# Mutating a nanobody against formate dehydrogenase subunit delta

The starting design is a nanobody set against the helices of formate dehydrogenase subunit delta from Gammaproteobacteria. No experiment stands behind these structures or outcomes; all are computed.

Target: MSEQQLSNLIKMLEQIIANNLHQGEAAEVAEVAATHVHNFWARSMKQLIINLANTHPEQLSTVALQAVVLLQAKSVGQPASFNP

Starting binder: QVQLQESGGGLVQPGGSLRLSCAASGLTHSNYVMGWFRQAPGKEREFVAMISWGRGYTDYADSVKGRFTISRDNGKNTVYLQMDSLKPEDTAVYYCAAFRYDDDGSGNPGLGQSWGQGTQVTVSS

A model of the two together, with the target as the first chain:
Amino acid sequence: MSEQQLSNLIKMLEQIIANNLHQGEAAEVAEVAATHVHNFWARSMKQLIINLANTHPEQLSTVALQAVVLLQAKSVGQPASFNP
Amino acid sequence: QVQLQESGGGLVQPGGSLRLSCAASGLTHSNYVMGWFRQAPGKEREFVAMISWGRGYTDYADSVKGRFTISRDNGKNTVYLQMDSLKPEDTAVYYCAAFRYDDDGSGNPGLGQSWGQGTQVTVSS
Repeated sequence: MSEQQLSNLIKMLEQIIANNLHQGEAAEVAEVAATHVHNFWARSMKQLIINLANTHPEQLSTVALQAVVLLQAKSVGQPASFNP
Repeated sequence: QVQLQESGGGLVQPGGSLRLSCAASGLTHSNYVMGWFRQAPGKEREFVAMISWGRGYTDYADSVKGRFTISRDNGKNTVYLQMDSLKPEDTAVYYCAAFRYDDDGSGNPGLGQSWGQGTQVTVSS
């Protein structure tokens, strides 16, 4: 169940990246992807992909990891992260 | 080890301006995202602005867009936050942070964060 959800989130993130390769180099693509995820993904989905990047970074492409770094910076102080 | 030191905080009247600086040491060839965050009394720490190290892409929280500008020295280890049109709700401790990416593939967490100690900004008449 959770593995299938994570697999779907990985595919979604990699698809966003693939659709934006024309934006430039990895940093530019990562920024566009991070902005999309920040703006349009549910809070729980954002937390899951951030947690995945921290625990299993090998499951994400290099550009996806860069995007999650940007997402993590934007997500500091979000209620789900600090709301026990 | 990355160390961050903020400066430039203080007391200012509404409508005024301040410029915060963040001097970083210990940076390597790693990719960093540097940013400013703030925490008001009784509130959670929140994102204010960030700048990527490479081409310097910037982003801002909606509450500060058009009033705050993040910048950096060309290739240097200093990041600035120009704060204009300050409002009482901007009162907070402002923190500088660096977020780095690590892609060594070892299976350990590859993401790193470093935080400064904070600088107080008070906007009051």

Numbering is sequential along each chain, not an antibody scheme. The binder's CDR3 residues Phe99, Tyr101 and Leu111, with Val33 of CDR1, rest on a largely nonpolar target surface around Val69, Leu70 and Ala73. Framework residues Phe37, Arg45 and Trp115 gather at target Val76. In CDR2, Tyr57 lies against target Glu28 and Glu31, while Asp59 forms a salt bridge with target Lys74.

Each step mutates the reference, the best design so far, and is compared with it.

## Step 1: Y57I and F99T

Problem: Binder Tyr57 lies against target Glu28 and Glu31, and binder Phe99 against Ala73. What is the expected binding outcome of Y57I with F99T?

Solution: Probably much diminished binding, with no reliable pose. Both aromatic rings give way to smaller side chains, so lost packing is plausible, but neither mutation is isolated.

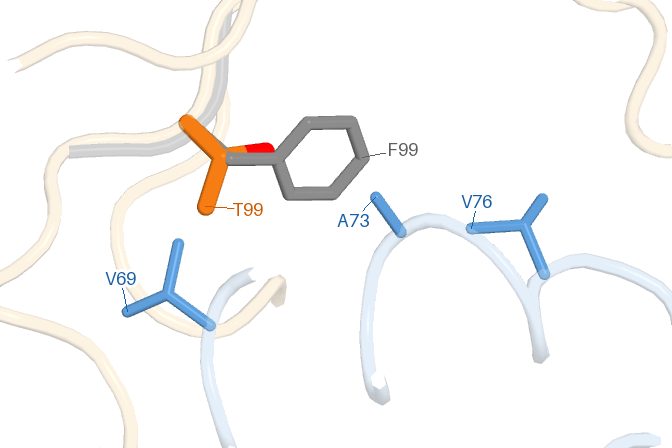
F99T on the earlier pose near target Val69, Ala73 and Val76, with the old side chain gray, the new orange and target residues blue. Only one of the repeated predictions is pictured each time, with dashes for its possible hydrogen bonds; the text counts only contacts that most of the models share.

## Step 2: V33P, F99E and D104N

Problem: Binder Val33 touches target Val69 and Leu70, Phe99 touches Ala73, and Asp104 has no stable partner. What are V33P, F99E and D104N likely to do to binding?

Solution: Likely diminish it greatly, leaving the placement uncertain. Glutamate would bring charge to a nonpolar patch, and proline may distort the binder's backbone.

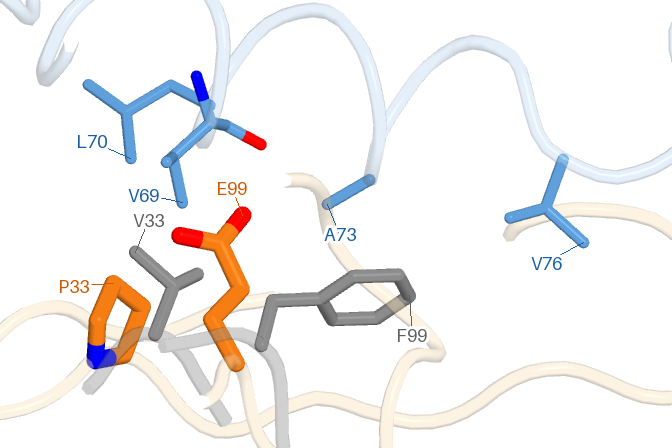
F99E and V33P on the earlier pose, near target Val69, Leu70 and Ala73.

## Step 3: Y57E and Y101F

Problem: Binder Tyr57 meets target Glu28 and Glu31, while Tyr101 spans Thr62, Leu65, Gln66 and Val69. Is the Y57E, Y101F variant a predicted improvement?

Solution: No, it is expected to bind far worse and has no dependable pose. Glu57 could be repelled by the target's glutamates, though the missing hydroxyl at 101 may also matter.

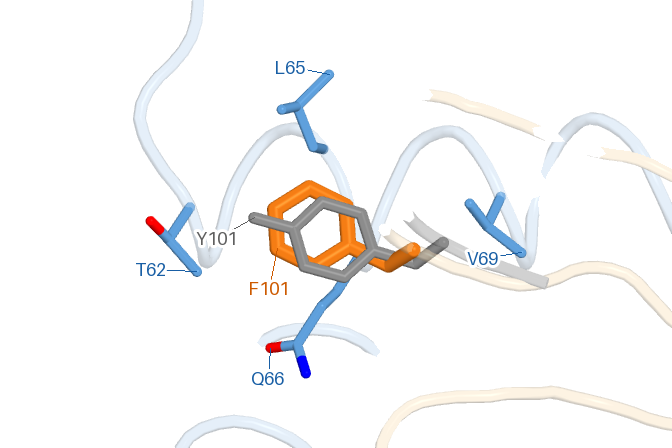
Y101F beside target Thr62, Leu65, Gln66 and Val69.

## Step 4: Y101N and Q113I

Problem: Binder Tyr101 covers the target helix from Thr62 to Val69, and Gln113 grazes Gln72. With Y101N and Q113I, does the predicted grip weaken?

Solution: Yes, the modelled grip is far weaker and the pose unresolved. Asparagine is probably too short and polar to replace the ring, though Q113I may contribute.

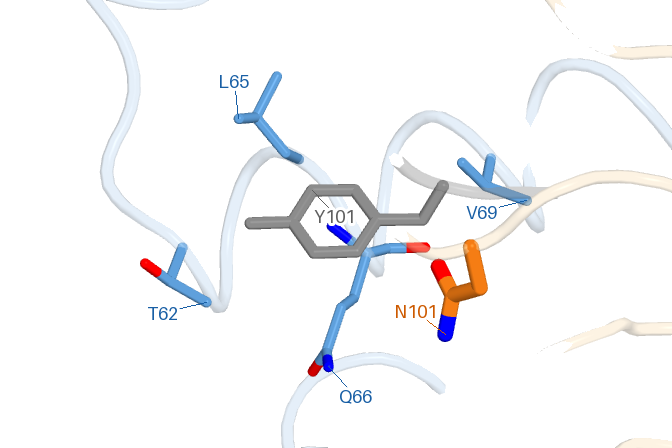
Y101N on the earlier pose, near target Thr62, Leu65, Gln66 and Val69.

## Step 5: Y57L, F99Y and Y101R

Problem: Binder Tyr57 touches target Glu28 and Glu31, Phe99 touches Ala73, and Tyr101 the Thr62 to Val69 stretch. What binding outcome is expected from Y57L, F99Y and Y101R?

Solution: Probably much weaker binding, without a credible pose. An added hydroxyl at 99 and a charge at 101 may both suit this nonpolar surface poorly.

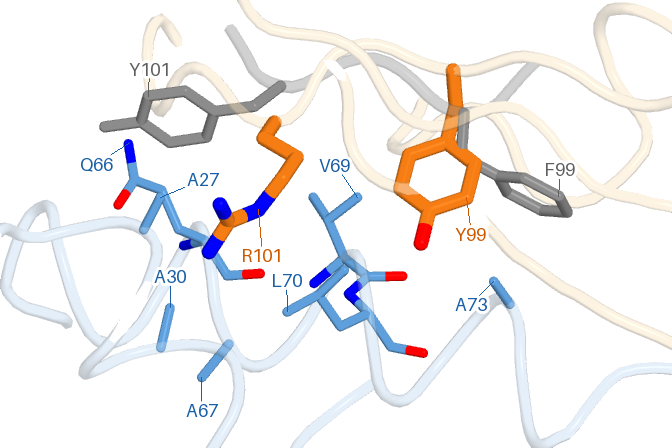
Y101R and F99Y on the earlier pose, near target Gln66, Val69, Leu70 and Ala73.

## Step 6: Y101S and L111R

Problem: Binder Tyr101 and Leu111 share target Val69, and Leu111 also reaches Ala53 and Asn54. What are Y101S and L111R likely to do to binding?

Solution: Likely reduce it sharply, and no firm pose emerges. Serine would leave the helix uncovered, while arginine would put a bulky, charged group in leucine's place.

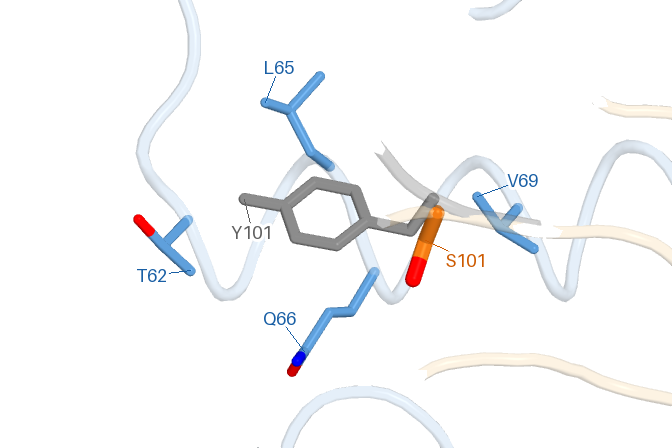
Y101S on the earlier pose, near target Thr62, Leu65, Gln66 and Val69.

## Step 7: D59N and L111I

Problem: Binder Asp59 pairs with target Lys74 but sits near the like-charged Glu31, and Leu111 contacts Ala53, Asn54 and Val69. Do D59N and L111I improve predicted binding?

Solution: No, they are a large predicted setback, with an uncertain pose. Losing the salt bridge may outweigh any relief from repulsion, or isoleucine's branching may fit badly.

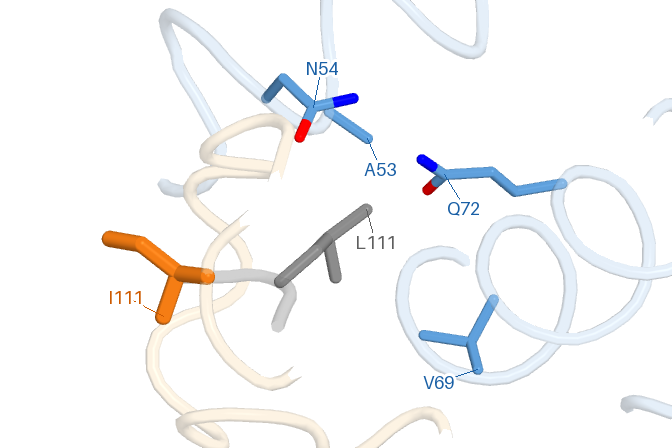
L111I on the earlier pose, near target Ala53, Asn54 and Val69.

## Step 8: Y57F and N108A

Problem: Binder Tyr57 rests on target Glu28 and Glu31, and Asn108 makes no lasting contact. With Y57F and N108A, does the predicted grip weaken?

Solution: No, it is predicted to stay about equal, so the reference is kept. Phe57 touches the same glutamates and Ala108 stays free, suggesting that the hydroxyl at 57 is dispensable.

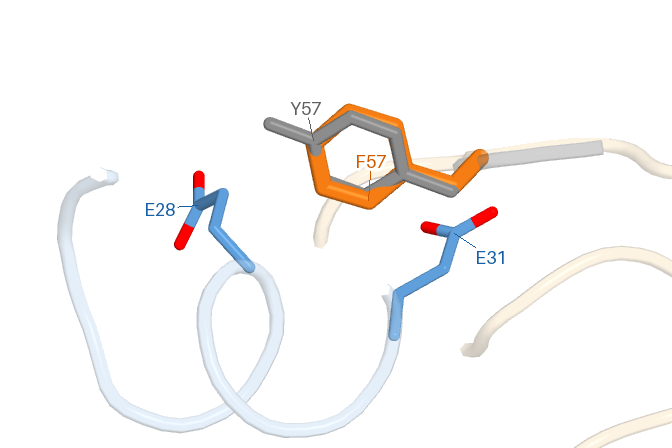
Y57F beside target Glu28 and Glu31.

## Step 9: F99L and D103Q

Problem: Binder Phe99 sits on target Ala73, and Asp103 only brushes Thr62. What is the expected binding outcome of F99L with D103Q?

Solution: Probably diminished binding, and the pose is unreliable. Leucine keeps the nonpolar character, so the ring's size or flatness may count, unless D103Q is responsible.

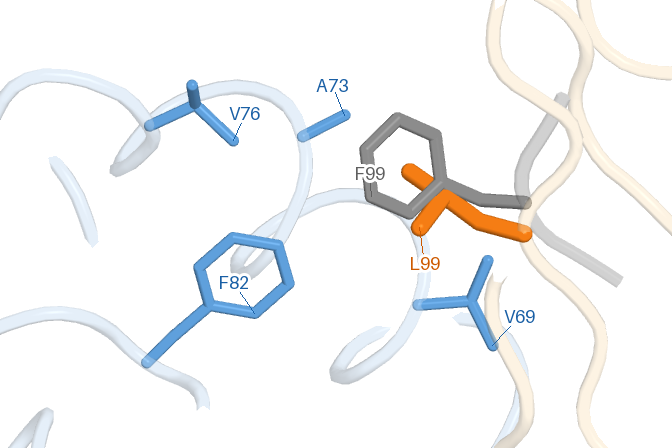
F99L near target Val69, Ala73 and Val76.

## Step 10: G107D, N108D and P109Y

Problem: Binder Gly107 and Asn108 have no steady partners, and Pro109 skims target Asn54. What are G107D, N108D and P109Y likely to do to binding?

Solution: Likely diminish it, with no trustworthy placement. The old contacts explain little, but glycine and proline may help shape CDR3.

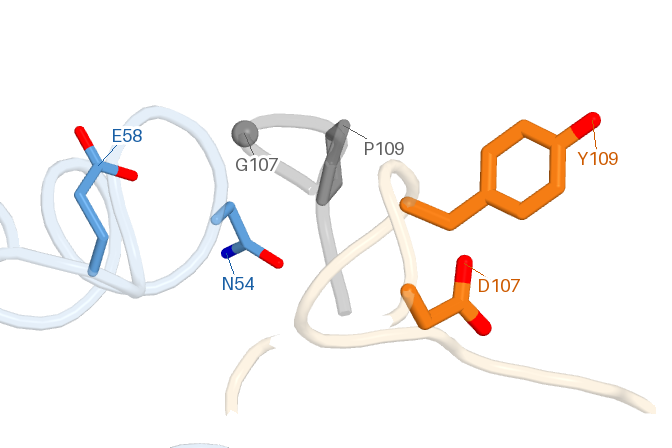
P109Y and G107D near target Asn54 and Glu58.

## Step 11: Y57I, N108T and L111T

Problem: Binder Tyr57 contacts target Glu28 and Glu31, Asn108 is unengaged, and Leu111 contacts Ala53, Asn54 and Val69. Do Y57I, N108T and L111T improve predicted binding?

Solution: Yes, this is a predicted improvement, and all three mutations enter the reference. Ile57 adds target Ala27 to its contacts, Thr111 hydrogen-bonds to Asn54 and touches Leu65, and Thr108 stays free. Binder Arg45 gains a backbone hydrogen bond with Gly77 and Arg55 reaches Ala27, while Val33 leaves Val69 and Tyr101 leaves Leu65.

The gain may come from this general resettling. Since Y57I is tolerated here, F99T becomes the likelier culprit in step 1.

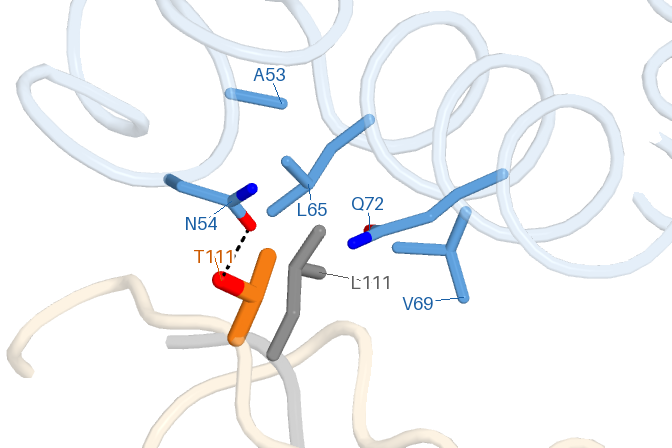
L111T among target Ala53, Asn54, Leu65 and Val69.

## Step 12: R55Y and F99R

Problem: Binder Arg55 now forms a salt bridge with target Glu25 and touches Ala27, while Phe99 covers Val69 and Ala73. With R55Y and F99R, does the predicted grip weaken?

Solution: Yes, it is expected to be far weaker, with no settled pose. The pair removes a positive charge from an acidic patch and adds one to a nonpolar patch, and either could be costly.

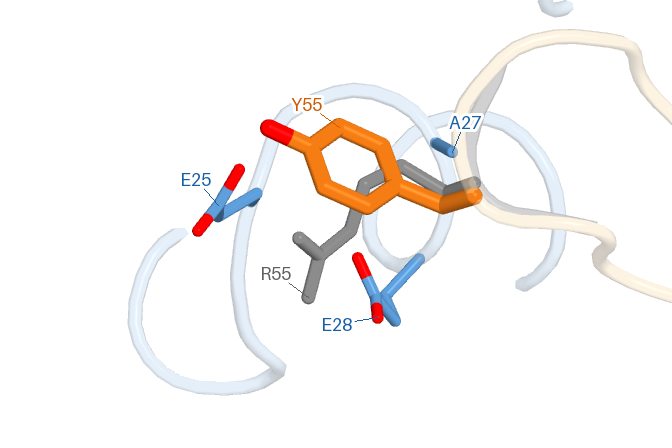
R55Y on the earlier pose, near target Glu25, Ala27 and Glu28.

## Step 13: D103K and T111L

Problem: Binder Asp103 has no steady contact, while Thr111 hydrogen-bonds to target Asn54 and touches Leu65. What is the expected binding outcome of D103K with T111L?

Solution: Probably improved binding, and this becomes the reference. Lys103 lies along target Glu58 and Leu65 and hydrogen-bonds to the backbone of Leu60. Leu111 rests on Ala53 and Asn54, with a backbone hydrogen bond to the latter. Binder Phe99 gains Gln72 and Tyr101 regains Leu65, though Tyr101 loses a hydrogen bond to Gln66 and Pro109 leaves Pro57.

Lysine's reach and charge plausibly suit the area near Glu58, but the restored leucine may share the credit.

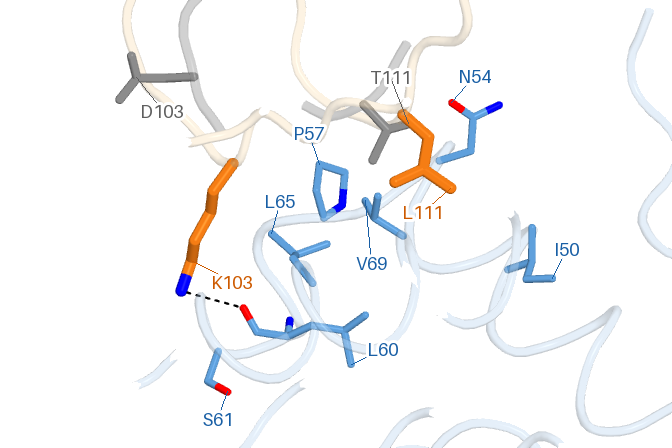
T111L and D103K near target Asn54, Pro57, Leu60 and Leu65.

## Step 14: I57L and Y101N

Problem: Binder Ile57 touches target Ala27, Glu28 and Glu31, and Tyr101 touches Thr62, Leu65, Gln66 and Val69. What are I57L and Y101N likely to do to binding?

Solution: Likely diminish it. The pose shifts, Leu57 keeps only Glu28, and Asn101 just grazes Gln66. Binder Leu111 picks up Val69, but Lys103 loses its hold on Glu58, Leu60 and Leu65. The tyrosine may therefore brace neighbouring CDR3 contacts, although I57L could also drive the shift.

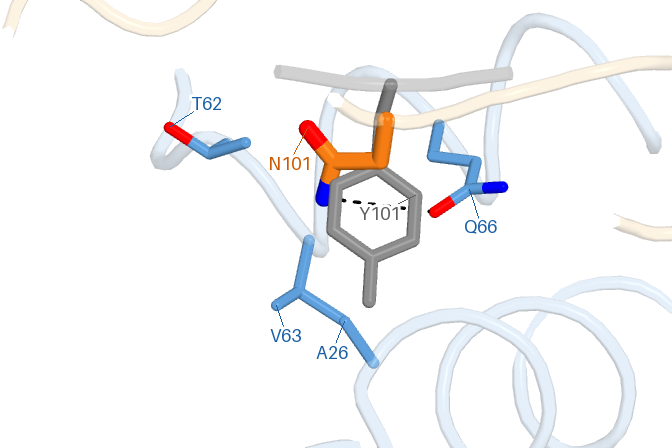
Y101N, with the old binder laid onto the new pose, near target Thr62, Val63 and Gln66.

## Step 15: M50I and D102S

Problem: Binder Met50 contacts target Leu70 and Lys74, and Asp102 brushes Pro57. Is the M50I, D102S variant a predicted improvement?

Solution: Yes, it is expected to bind better, and both mutations join the reference. Ile50 touches only Leu70, Ser102 still brushes Pro57, and binder Tyr101 recovers its hydrogen bond to Gln66. A stiffer side chain at 50, or less negative charge near target Glu58, might help the binder seat.

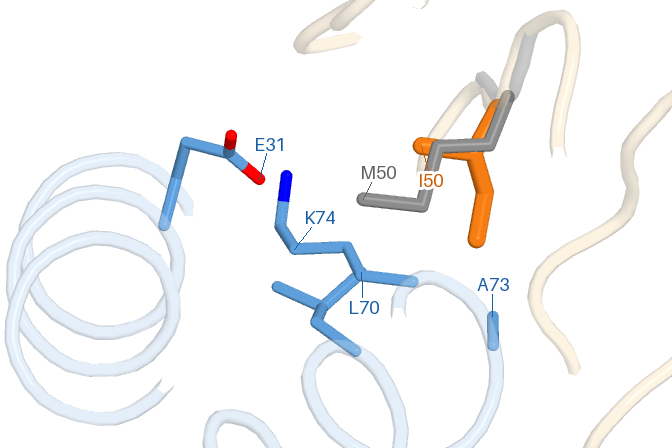
M50I near target Glu31, Leu70, Ala73 and Lys74.

## Step 16: I50M, T108N and G112Y

Problem: Binder Ile50 rests on target Leu70, while Thr108 and Gly112 make no steady contact. With I50M, T108N and G112Y, does the predicted grip weaken?

Solution: Yes, the computed grip is far weaker. Met50 regains Lys74, and neither Asn108 nor Tyr112 engages the target. Binder Pro109 gains Pro57 and Leu111 gains Val69, but Tyr101 loses Val69 and its Gln66 hydrogen bond, and Lys103 loses its bond to Leu60. Met50 and Asn108 both occur in earlier references, so suspicion falls on replacing Gly112, whose flexibility the loop may need.

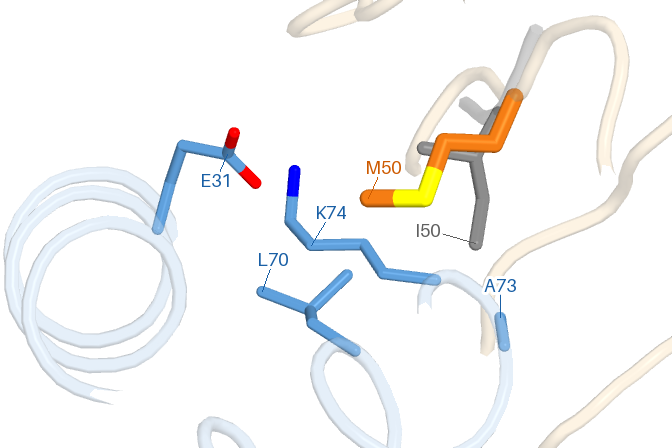
I50M near target Glu31, Leu70, Ala73 and Lys74.

## The final design

The best design comes from step 15 and carries M50I, Y57I, D102S, D103K and N108T. It is predicted to bind far better than the start, with a confidently modelled interface.

Final binder: QVQLQESGGGLVQPGGSLRLSCAASGLTHSNYVMGWFRQAPGKEREFVAIISWGRGITDYADSVKGRFTISRDNGKNTVYLQMDSLKPEDTAVYYCAAFRYSKDGSGTPGLGQSWGQGTQVTVSS

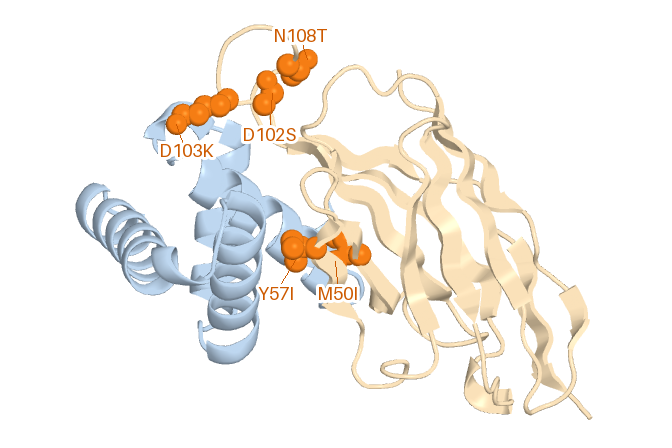
The final complex, with the target pale blue, the binder pale orange and side chains that differ from the start as orange spheres.

## What this target wants

The predictions favor aromatic cover for the target helix from Thr62 to Lys74: binder Tyr101 near Leu65, Gln66 and Val69, and Phe99 at Ala73. Every variant replacing either fares worse, though always alongside other mutations. Framework Phe37, Arg45 and Trp115 hold target Val76, and Phe47 rests on Lys74.

Around this core, the models favor a long, positive side chain at binder 103 near target Glu58, isoleucine at 50 on Leu70, and leucine at 111 on Ala53 and Asn54, where threonine is also tolerated. Position 57 accepts isoleucine or an aromatic ring. Arg55, which ends up paired with target Glu28, and Asp59, paired with Lys74, appear worth keeping.

The predictions argue against charged or small polar residues at binder 99 and 101, an acid at 57, and bulky replacements for Gly107, Pro109 or Gly112, which may shape CDR3 while scarcely touching the target.